# Substitutions in an antibody Fv against a DUF1311 protein

The target was a DUF1311 domain-containing protein from Gluconacetobacter.

Target sequence: MLSQRRKSSAFRAMFLLALLGGMASAHAQHMNAADAPCRAMTQNHPLVACLAAAEKQADLQRASTYRQITDAVTSQTRMELDRSERAWTAYRDAFCDTEYDSFAGGSGGPPARLACLEALTRHHIADLQTAFHWRVEKFGGTALSNTP

Starting Fv, numbered sequentially along each chain: VH: DVQLQESGPSLVKPSQTLSLTCSVTGDSVSNLANSWIRKFPGNRLEYMGYVNYSGNTFYNPSLKSRISITRDTSKNQYYLDLNSVTTEDTATYYCANGNLKYWGQGTLVTVSA VL: DIVLTQSPATLSVTPGNSVSLSCRASQSIYEFLHWYQQKSHESPRLLIKYAKTLLSGIPSRFSGSGSGTDFTLSINSVETEDFGMYFCQQLLDSNKTFGGGTKLEIK

Structure prediction before any mutation:
Amino acid sequence: MLSQRRKSSAFRAMFLLALLGGMASAHAQHMNAADAPCRAMTQNHPLVACLAAAEKQADLQRASTYRQITDAVTSQTRMELDRSERAWTAYRDAFCDTEYDSFAGGSGGPPARLACLEALTRHHIADLQTAFHWRVEKFGGTALSNTP
Amino acid sequence: DVQLQESGPSLVKPSQTLSLTCSVTGDSVSNLANSWIRKFPGNRLEYMGYVNYSGNTFYNPSLKSRISITRDTSKNQYYLDLNSVTTEDTATYYCANGNLKYWGQGTLVTVSA
Amino acid sequence: DIVLTQSPATLSVTPGNSVSLSCRASQSIYEFLHWYQQKSHESPRLLIKYAKTLLSGIPSRFSGSGSGTDFTLSINSVETEDFGMYFCQQLLDSNKTFGGGTKLEIK
Repeated sequence: MLSQRRKSSAFRAMFLLALLGGMASAHAQHMNAADAPCRAMTQNHPLVACLAAAEKQADLQRASTYRQITDAVTSQTRMELDRSERAWTAYRDAFCDTEYDSFAGGSGGPPARLACLEALTRHHIADLQTAFHWRVEKFGGTALSNTP
Repeated sequence: DVQLQESGPSLVKPSQTLSLTCSVTGDSVSNLANSWIRKFPGNRLEYMGYVNYSGNTFYNPSLKSRISITRDTSKNQYYLDLNSVTTEDTATYYCANGNLKYWGQGTLVTVSA
Repeated sequence: DIVLTQSPATLSVTPGNSVSLSCRASQSIYEFLHWYQQKSHESPRLLIKYAKTLLSGIPSRFSGSGSGTDFTLSINSVETEDFGMYFCQQLLDSNKTFGGGTKLEIK
């Protein structure tokens, strides 16, 4: 309870730096998040190229994951999920527009948007897997394509 | 909604400075990237530059040091100064912001002796 | 500078038909391309952001596609109100250059 103990400024600074390091990574823009791709890139053009590839790869993985799920659900569930996927796509695009816009035309806009798209897509893949992985395991596989 | 209105002279003599004002309503110039664009006779558009929310500027290299874009947040306005104009600077001048979603109506500026 | 080349320069179409307008970039601009419409005596109107995203209030007959260097604006079943100039613009760098435009006119 006596947190006002006379500890050295170095101890308090070291403790705060550890917390701020973790929180700074957790509350940074998507391109600066701890789990963001391409963090080794220090120049803008290589960073944009790396993030564009990462975003493309995340979207390919989303499409593959989505196809596996839709192959393993009923047609009624497919219709509901398609509506949800369209709504999520619209949300992702609009949200990531705001990260681009926050740079007001500057060179940080393109990498911020691409990193945002990658991150939200990666999080969405995780959500899809959480909700439907059990179904893919139970009913998945291309051998079931002839079953109504 | 954001609205923009250009104002300034419609006729400028060669070698003079062209000065235009963009008046903004519906949001603050300190919250937006604030651009100038011009349209030449023959329908060619040229991006001239911006002043952004932090006061940083970008200028089209083709305009070199002739261009200055500034802002006045207390008046919610931003400005274009183009020095040493020639007849080739005759164009319709637009202000735009919101990542070029919002545009003024444009003002024709003629440079002639 | 990033150069955007629009083709064709002029496109004549009978209302009801569909058209595609091309914009080609001199280097990859990824998805960072906007499309604008400009009618006579009007300001440019933003139609599509980031190659593919249709702005609210723009008719669904407009669509955008492409990435990298090759981009297309498509108008399905052209209406008389659609005639005018169409411009692409890149937003990859600070010098947000425009294409030369395509004039869409009645056949």

All structures and binding effects here were predicted by computation, and none was measured.

Mutant 1. With light-chain F to S at position 32 and L to G at position 91, the binder was predicted to fall far short of the starting design, the first template. Light-chain F32 had nestled against target Y100, P110, R113 and L114, while the L91 backbone hydrogen-bonded to Y100. The mutant could not be placed reliably, plausibly because two small residues left a hollow where bulky ones had been.

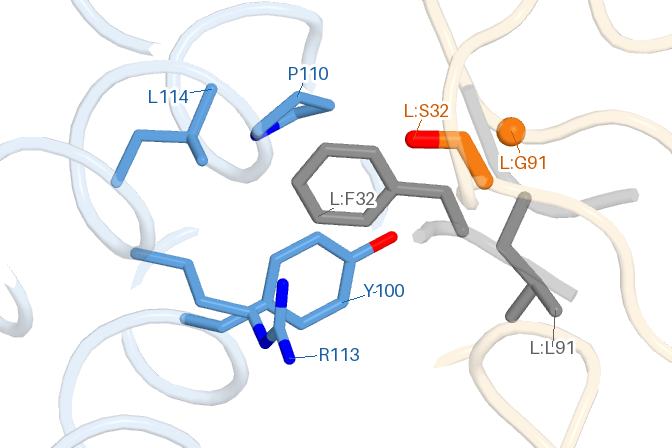
Light-chain F to S at 32 and L to G at 91 by target Y100, P110, R113 and L114, with old side chains gray, new ones orange and target residues blue. Each close-up shows one of several predicted models, with close polar atoms joined by dashes; a bond that most other predictions lack is treated as absent in the text.

Mutant 2. Introducing heavy-chain N to I at position 52 and light-chain E to S at position 31 lowered predicted binding. Heavy-chain I52 still touched target A104. Light-chain S31 escaped the like charge of target E55 but traded a salt bridge with target R113 for a hydrogen bond, perhaps a poor exchange.

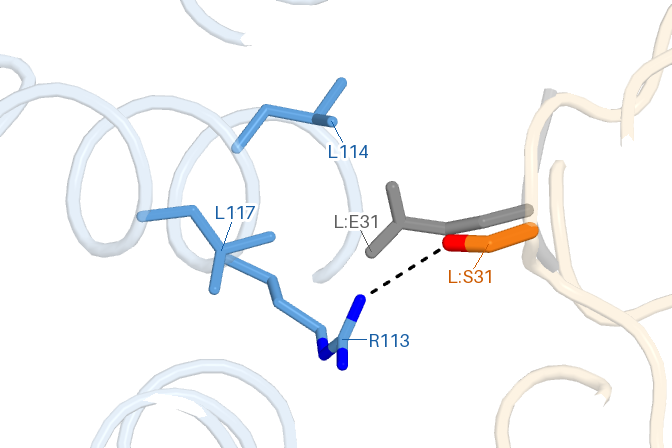
Light-chain E to S at 31, with target R113, L114 and L117.

Mutant 3. When heavy-chain Y to L at position 53, light-chain F to R at position 32 and light-chain T to N at position 53 were engineered in, the target was expected to find a far looser partner. No dependable pose emerged. Heavy-chain Y53 had touched target A104 and hydrogen-bonded to the S102 backbone, whereas light-chain T53 only grazed target D93. Light-chain R32 would have brought positive charge beside target R113, a possible source of repulsion.

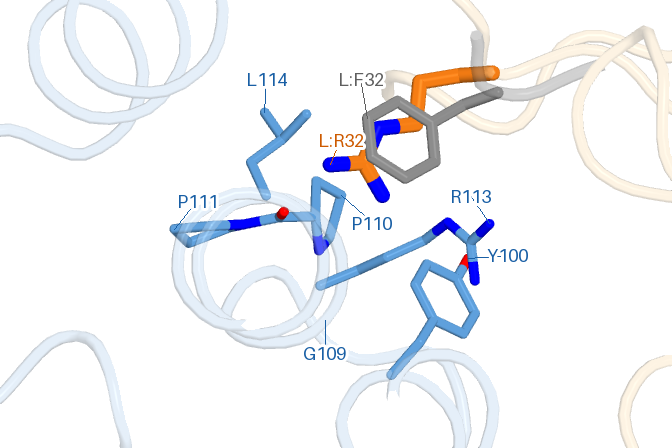
Light-chain F to R at 32, overlaid on the template's pose, with target Y100, P110, R113 and L114.

Mutant 4. In this model, heavy-chain N to S at position 52 and light-chain L to R at position 92 appeared to leave the binder worse at binding. The shorter heavy-chain S52 hardly reached target A104. Light-chain R92 left target P110 to hydrogen-bond with N44 and lie against V48, and light-chain L91 gained packing on target Y100. The new contacts apparently did not repay the lost ones.

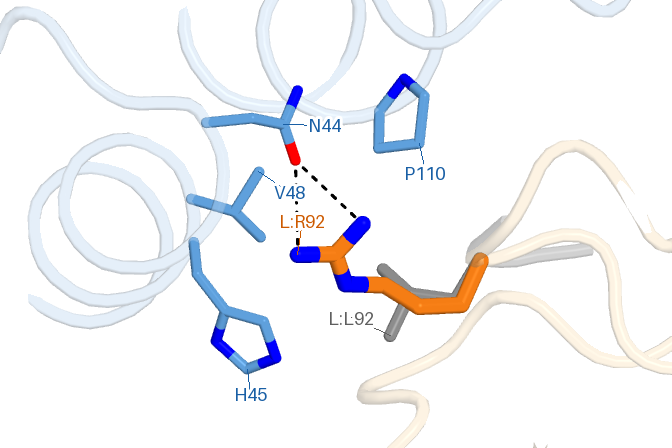
Light-chain L to R at 92, with target N44, H45, V48 and P110.

Mutant 5. Heavy-chain A to V at position 33 and N to D at position 99 were predicted to roughly preserve affinity, and the template was kept. Heavy-chain V33 still met target A104. Heavy-chain N99 had touched target Y100 and hydrogen-bonded to D101; its replacement merely set a like charge near D101. That hydrogen bond seemed dispensable, unless the valine masked its loss.

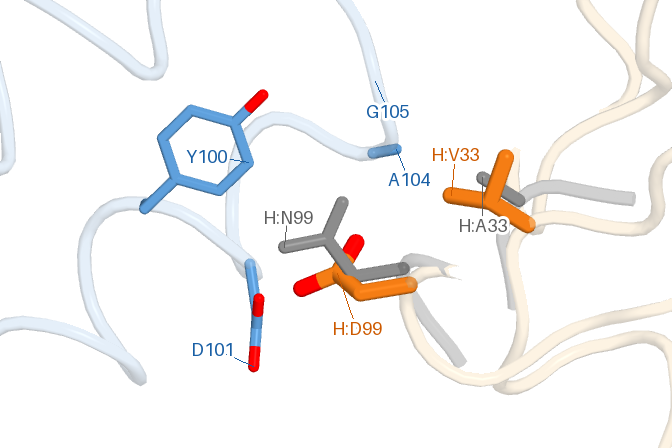
Heavy-chain A to V at 33 and N to D at 99, with target Y100, D101, A104 and G105.

Mutant 6. Judged against the template, the mutant with heavy-chain A to S at position 33, heavy-chain Y to L at position 50 and light-chain Y to E at position 50 had a looser predicted hold. Its placement was uncertain. The original heavy-chain residues had rested on target A104 and G105, and light-chain Y50 on target D97, Y100 and R113. Glutamate removed that ring and probably put negative charge near D97.

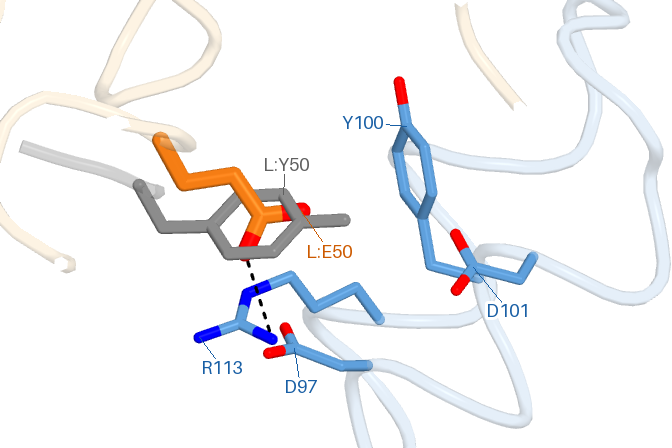
Light-chain Y to E at 50, with target D97, Y100, D101 and R113.

Mutant 7. With light-chain Y to F at position 50 and L to Q at position 55, the binder was predicted to outperform the template, and replaced it. Light-chain F50 kept the packing on target D97, Y100 and R113, suggesting that the ring did not need its hydroxyl. Light-chain position 55 made no lasting contact before or after, so the contacts did not explain the gain.

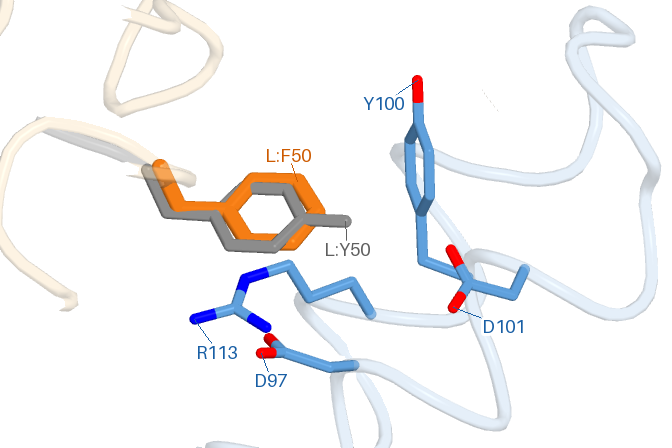
Light-chain Y to F at 50, with target D97, Y100, D101 and R113.

Mutant 8. Introducing light-chain F to E at position 32 and K to R at position 49 sharply lowered predicted binding and left no trustworthy pose. Light-chain K49, a framework residue salt-bridged to target D101 in this template, kept its charge as arginine. The likelier culprit was therefore light-chain E32, which might have paired with target R113 but could not cover Y100, P110 and L114 as a ring did.

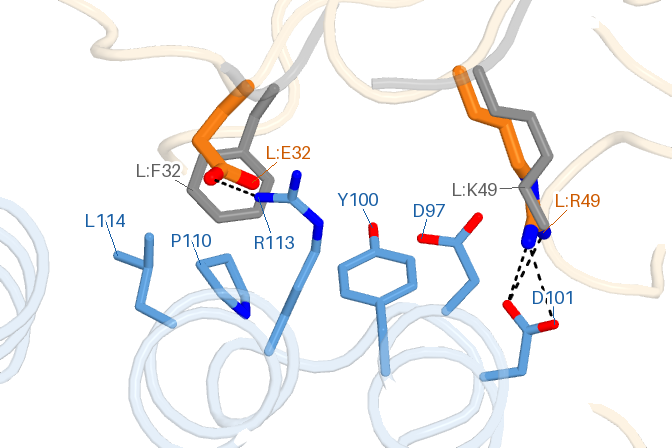
Light-chain F to E at 32 and K to R at 49, with target D97, Y100, D101, P110, R113 and L114.

Mutant 9. Given heavy-chain A to D at position 33, light-chain Y to F at position 30 and light-chain L to F at position 91, the binder was expected to be a much looser partner. Heavy-chain D33 still touched target A104, and light-chain F30 still covered target V48, A49 and A52. Light-chain F91 packed on target Y100 in place of the backbone hydrogen bond, while light-chain F32 lost Y100 and light-chain E31 lost its bridge to target R113. Heavy-chain N99 moved its hydrogen bond from target D101 to Y100. The added ring may have crowded its neighbors, and charge beside A104 may also have hurt.

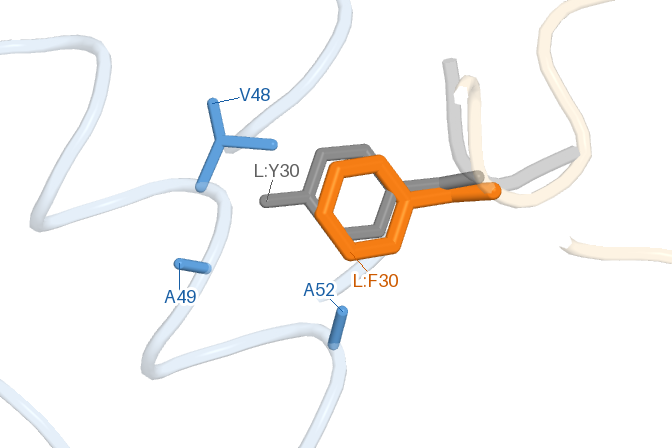
Light-chain Y to F at 30, with target V48, A49 and A52.

Mutant 10. In this model, heavy-chain N to V at position 99 and light-chain L to V at position 92 appeared to improve binding, and both entered the template. Heavy-chain V99, in CDR-H3, gave up the hydrogen bond and packed against target D101 and A104, whose methyl group plausibly suited a nonpolar neighbor. Light-chain V92 only brushed target V48 and P110, and light-chain L91 lost its backbone bond to target Y100. The gain thus seemed likelier to come from V99.

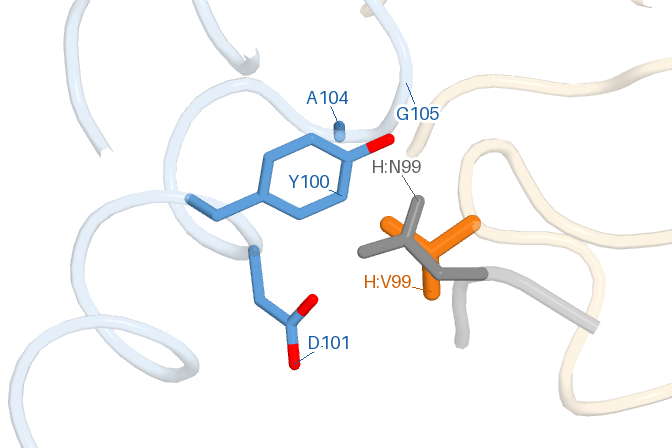
Heavy-chain N to V at 99, with target Y100, D101, A104 and G105.

Mutant 11. Heavy-chain G to D at position 98 and light-chain F to Y at position 50 were predicted to reduce affinity greatly. The restored tyrosine kept the same contacts. Heavy-chain G98 had just skimmed target A104 and G105, but aspartate put negative charge near target D101, and heavy-chain V99 shifted from target A104 to Y100. Repulsion and displacement probably both contributed.

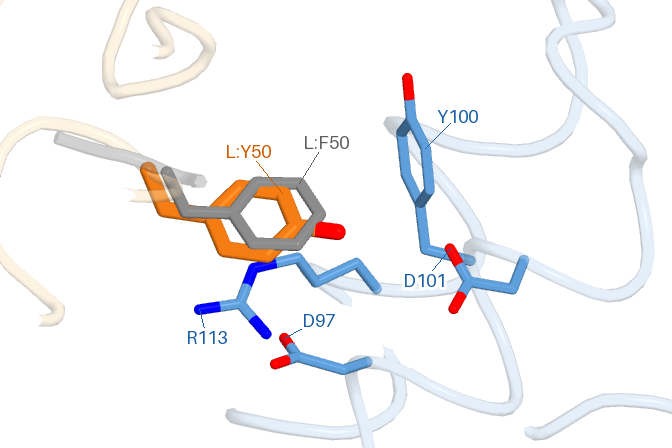
Light-chain F to Y at 50, with target D97, Y100, D101 and R113.

Mutant 12. Against the template, the mutant with heavy-chain G to D at position 98 and light-chain F to L at position 32 had a far looser predicted hold. No reliable pose was found. Leucine stayed hydrophobic but lacked the flat face that had met target Y100 and P110. Because heavy-chain D98 was present again, the leucine's own cost remained unknown.

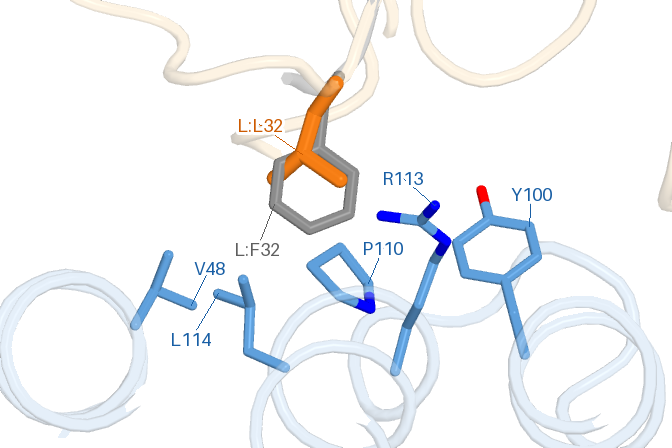
Light-chain F to L at 32, with target V48, Y100, P110, R113 and L114.

Mutant 13. With heavy-chain G to N at position 98 and V to S at position 99, the binder was predicted to underperform the template. Heavy-chain N98 now packed on target A104, and heavy-chain Y50 on target G105, but heavy-chain S99 lost A104 and scarcely reached target D101. Polar residues seemed a poor substitute for the glycine and valine pair.

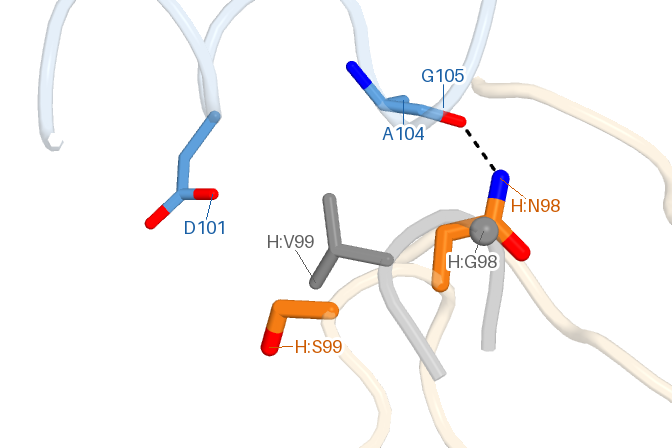
Heavy-chain G to N at 98 and V to S at 99, with target D101, A104 and G105.

Mutant 14. Introducing heavy-chain L to S at position 32, light-chain L to S at position 91 and light-chain N to P at position 95 raised predicted binding, and this mutant became the template. Light-chain L91 had only glanced off target Y100 and P110, whereas serine hydrogen-bonded to Y100. Heavy-chain S32 gained a faint touch on target A104. Light-chain P95, like the asparagine, made no stable contact, though it may have stiffened CDR-L3. The hydrogen bond offered the simplest explanation, but was never isolated.

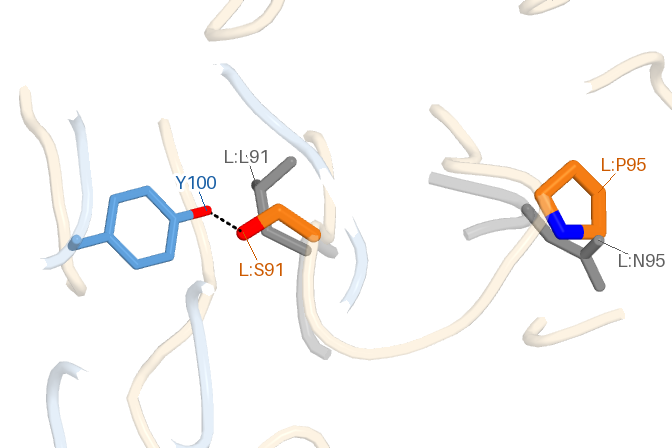
Light-chain L to S at 91 and N to P at 95, with target Y100.

Mutant 15. When heavy-chain G to R at position 98 and light-chain Y to L at position 30 were engineered in, the target was expected to find a much looser partner. Heavy-chain R98 made no persistent contact, even with acidic target D101. Light-chain L30 kept target A52 but lost V48 and A49, suggesting that spanning this helical surface required a ring.

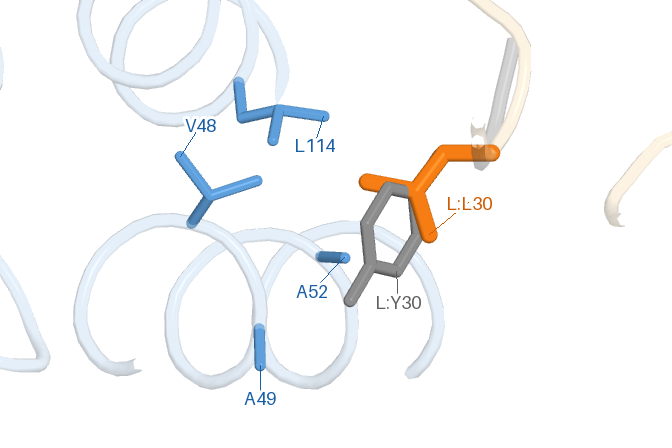
Light-chain Y to L at 30, with target V48, A49, A52 and L114.

Mutant 16. In this model, heavy-chain G to S at position 98, light-chain Q to H at position 27 and light-chain F to N at position 32 appeared to leave the binder far worse at binding. It could not be positioned with confidence. Light-chain Q27 had been only marginally in contact with target H45, so losing the F32 ring or the glycine probably mattered more.

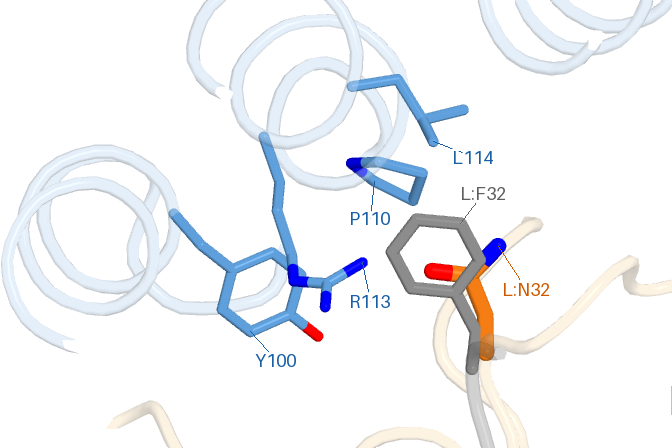
Light-chain F to N at 32, with target Y100, P110, R113 and L114.

The best design was mutant 14, which also carried the substitutions of mutants 7 and 10. It was predicted to bind far better than the start, with a confidently modelled interface.

Final sequence: VH: DVQLQESGPSLVKPSQTLSLTCSVTGDSVSNSANSWIRKFPGNRLEYMGYVNYSGNTFYNPSLKSRISITRDTSKNQYYLDLNSVTTEDTATYYCANGVLKYWGQGTLVTVSA VL: DIVLTQSPATLSVTPGNSVSLSCRASQSIYEFLHWYQQKSHESPRLLIKFAKTLQSGIPSRFSGSGSGTDFTLSINSVETEDFGMYFCQQSVDSPKTFGGGTKLEIK

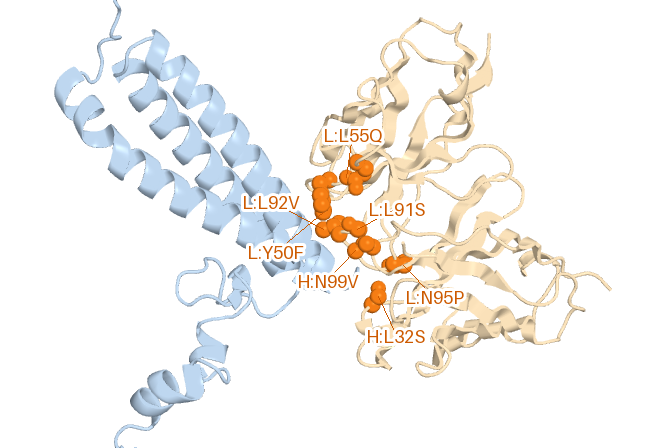
The final complex, with target pale blue, binder pale orange and side chains differing from the start as orange spheres.

The predictions favored aromatic rings on the target's helices: light-chain F32 against Y100, P110, R113 and L114, light-chain F50 against D97, Y100 and R113, and light-chain Y30 across V48, A49 and A52. Around these, the best design had a small hydrogen-bonding light-chain S91 at target Y100, light-chain V92 on target P110, and positive light-chain K49 bridging target D97 and D101. At the target's loop, nonpolar heavy-chain A33, Y53 and V99 surfaces met A104, while light-chain K96 hydrogen-bonded to the G105 backbone.

The predictions disfavored replacing those rings with nonaromatic residues, bulk at light-chain position 91 and acid at heavy-chain position 98. Every mutant that gave up light-chain F32 or heavy-chain G98 fared worse. Each carried other substitutions too, so these were consistent patterns rather than isolated effects.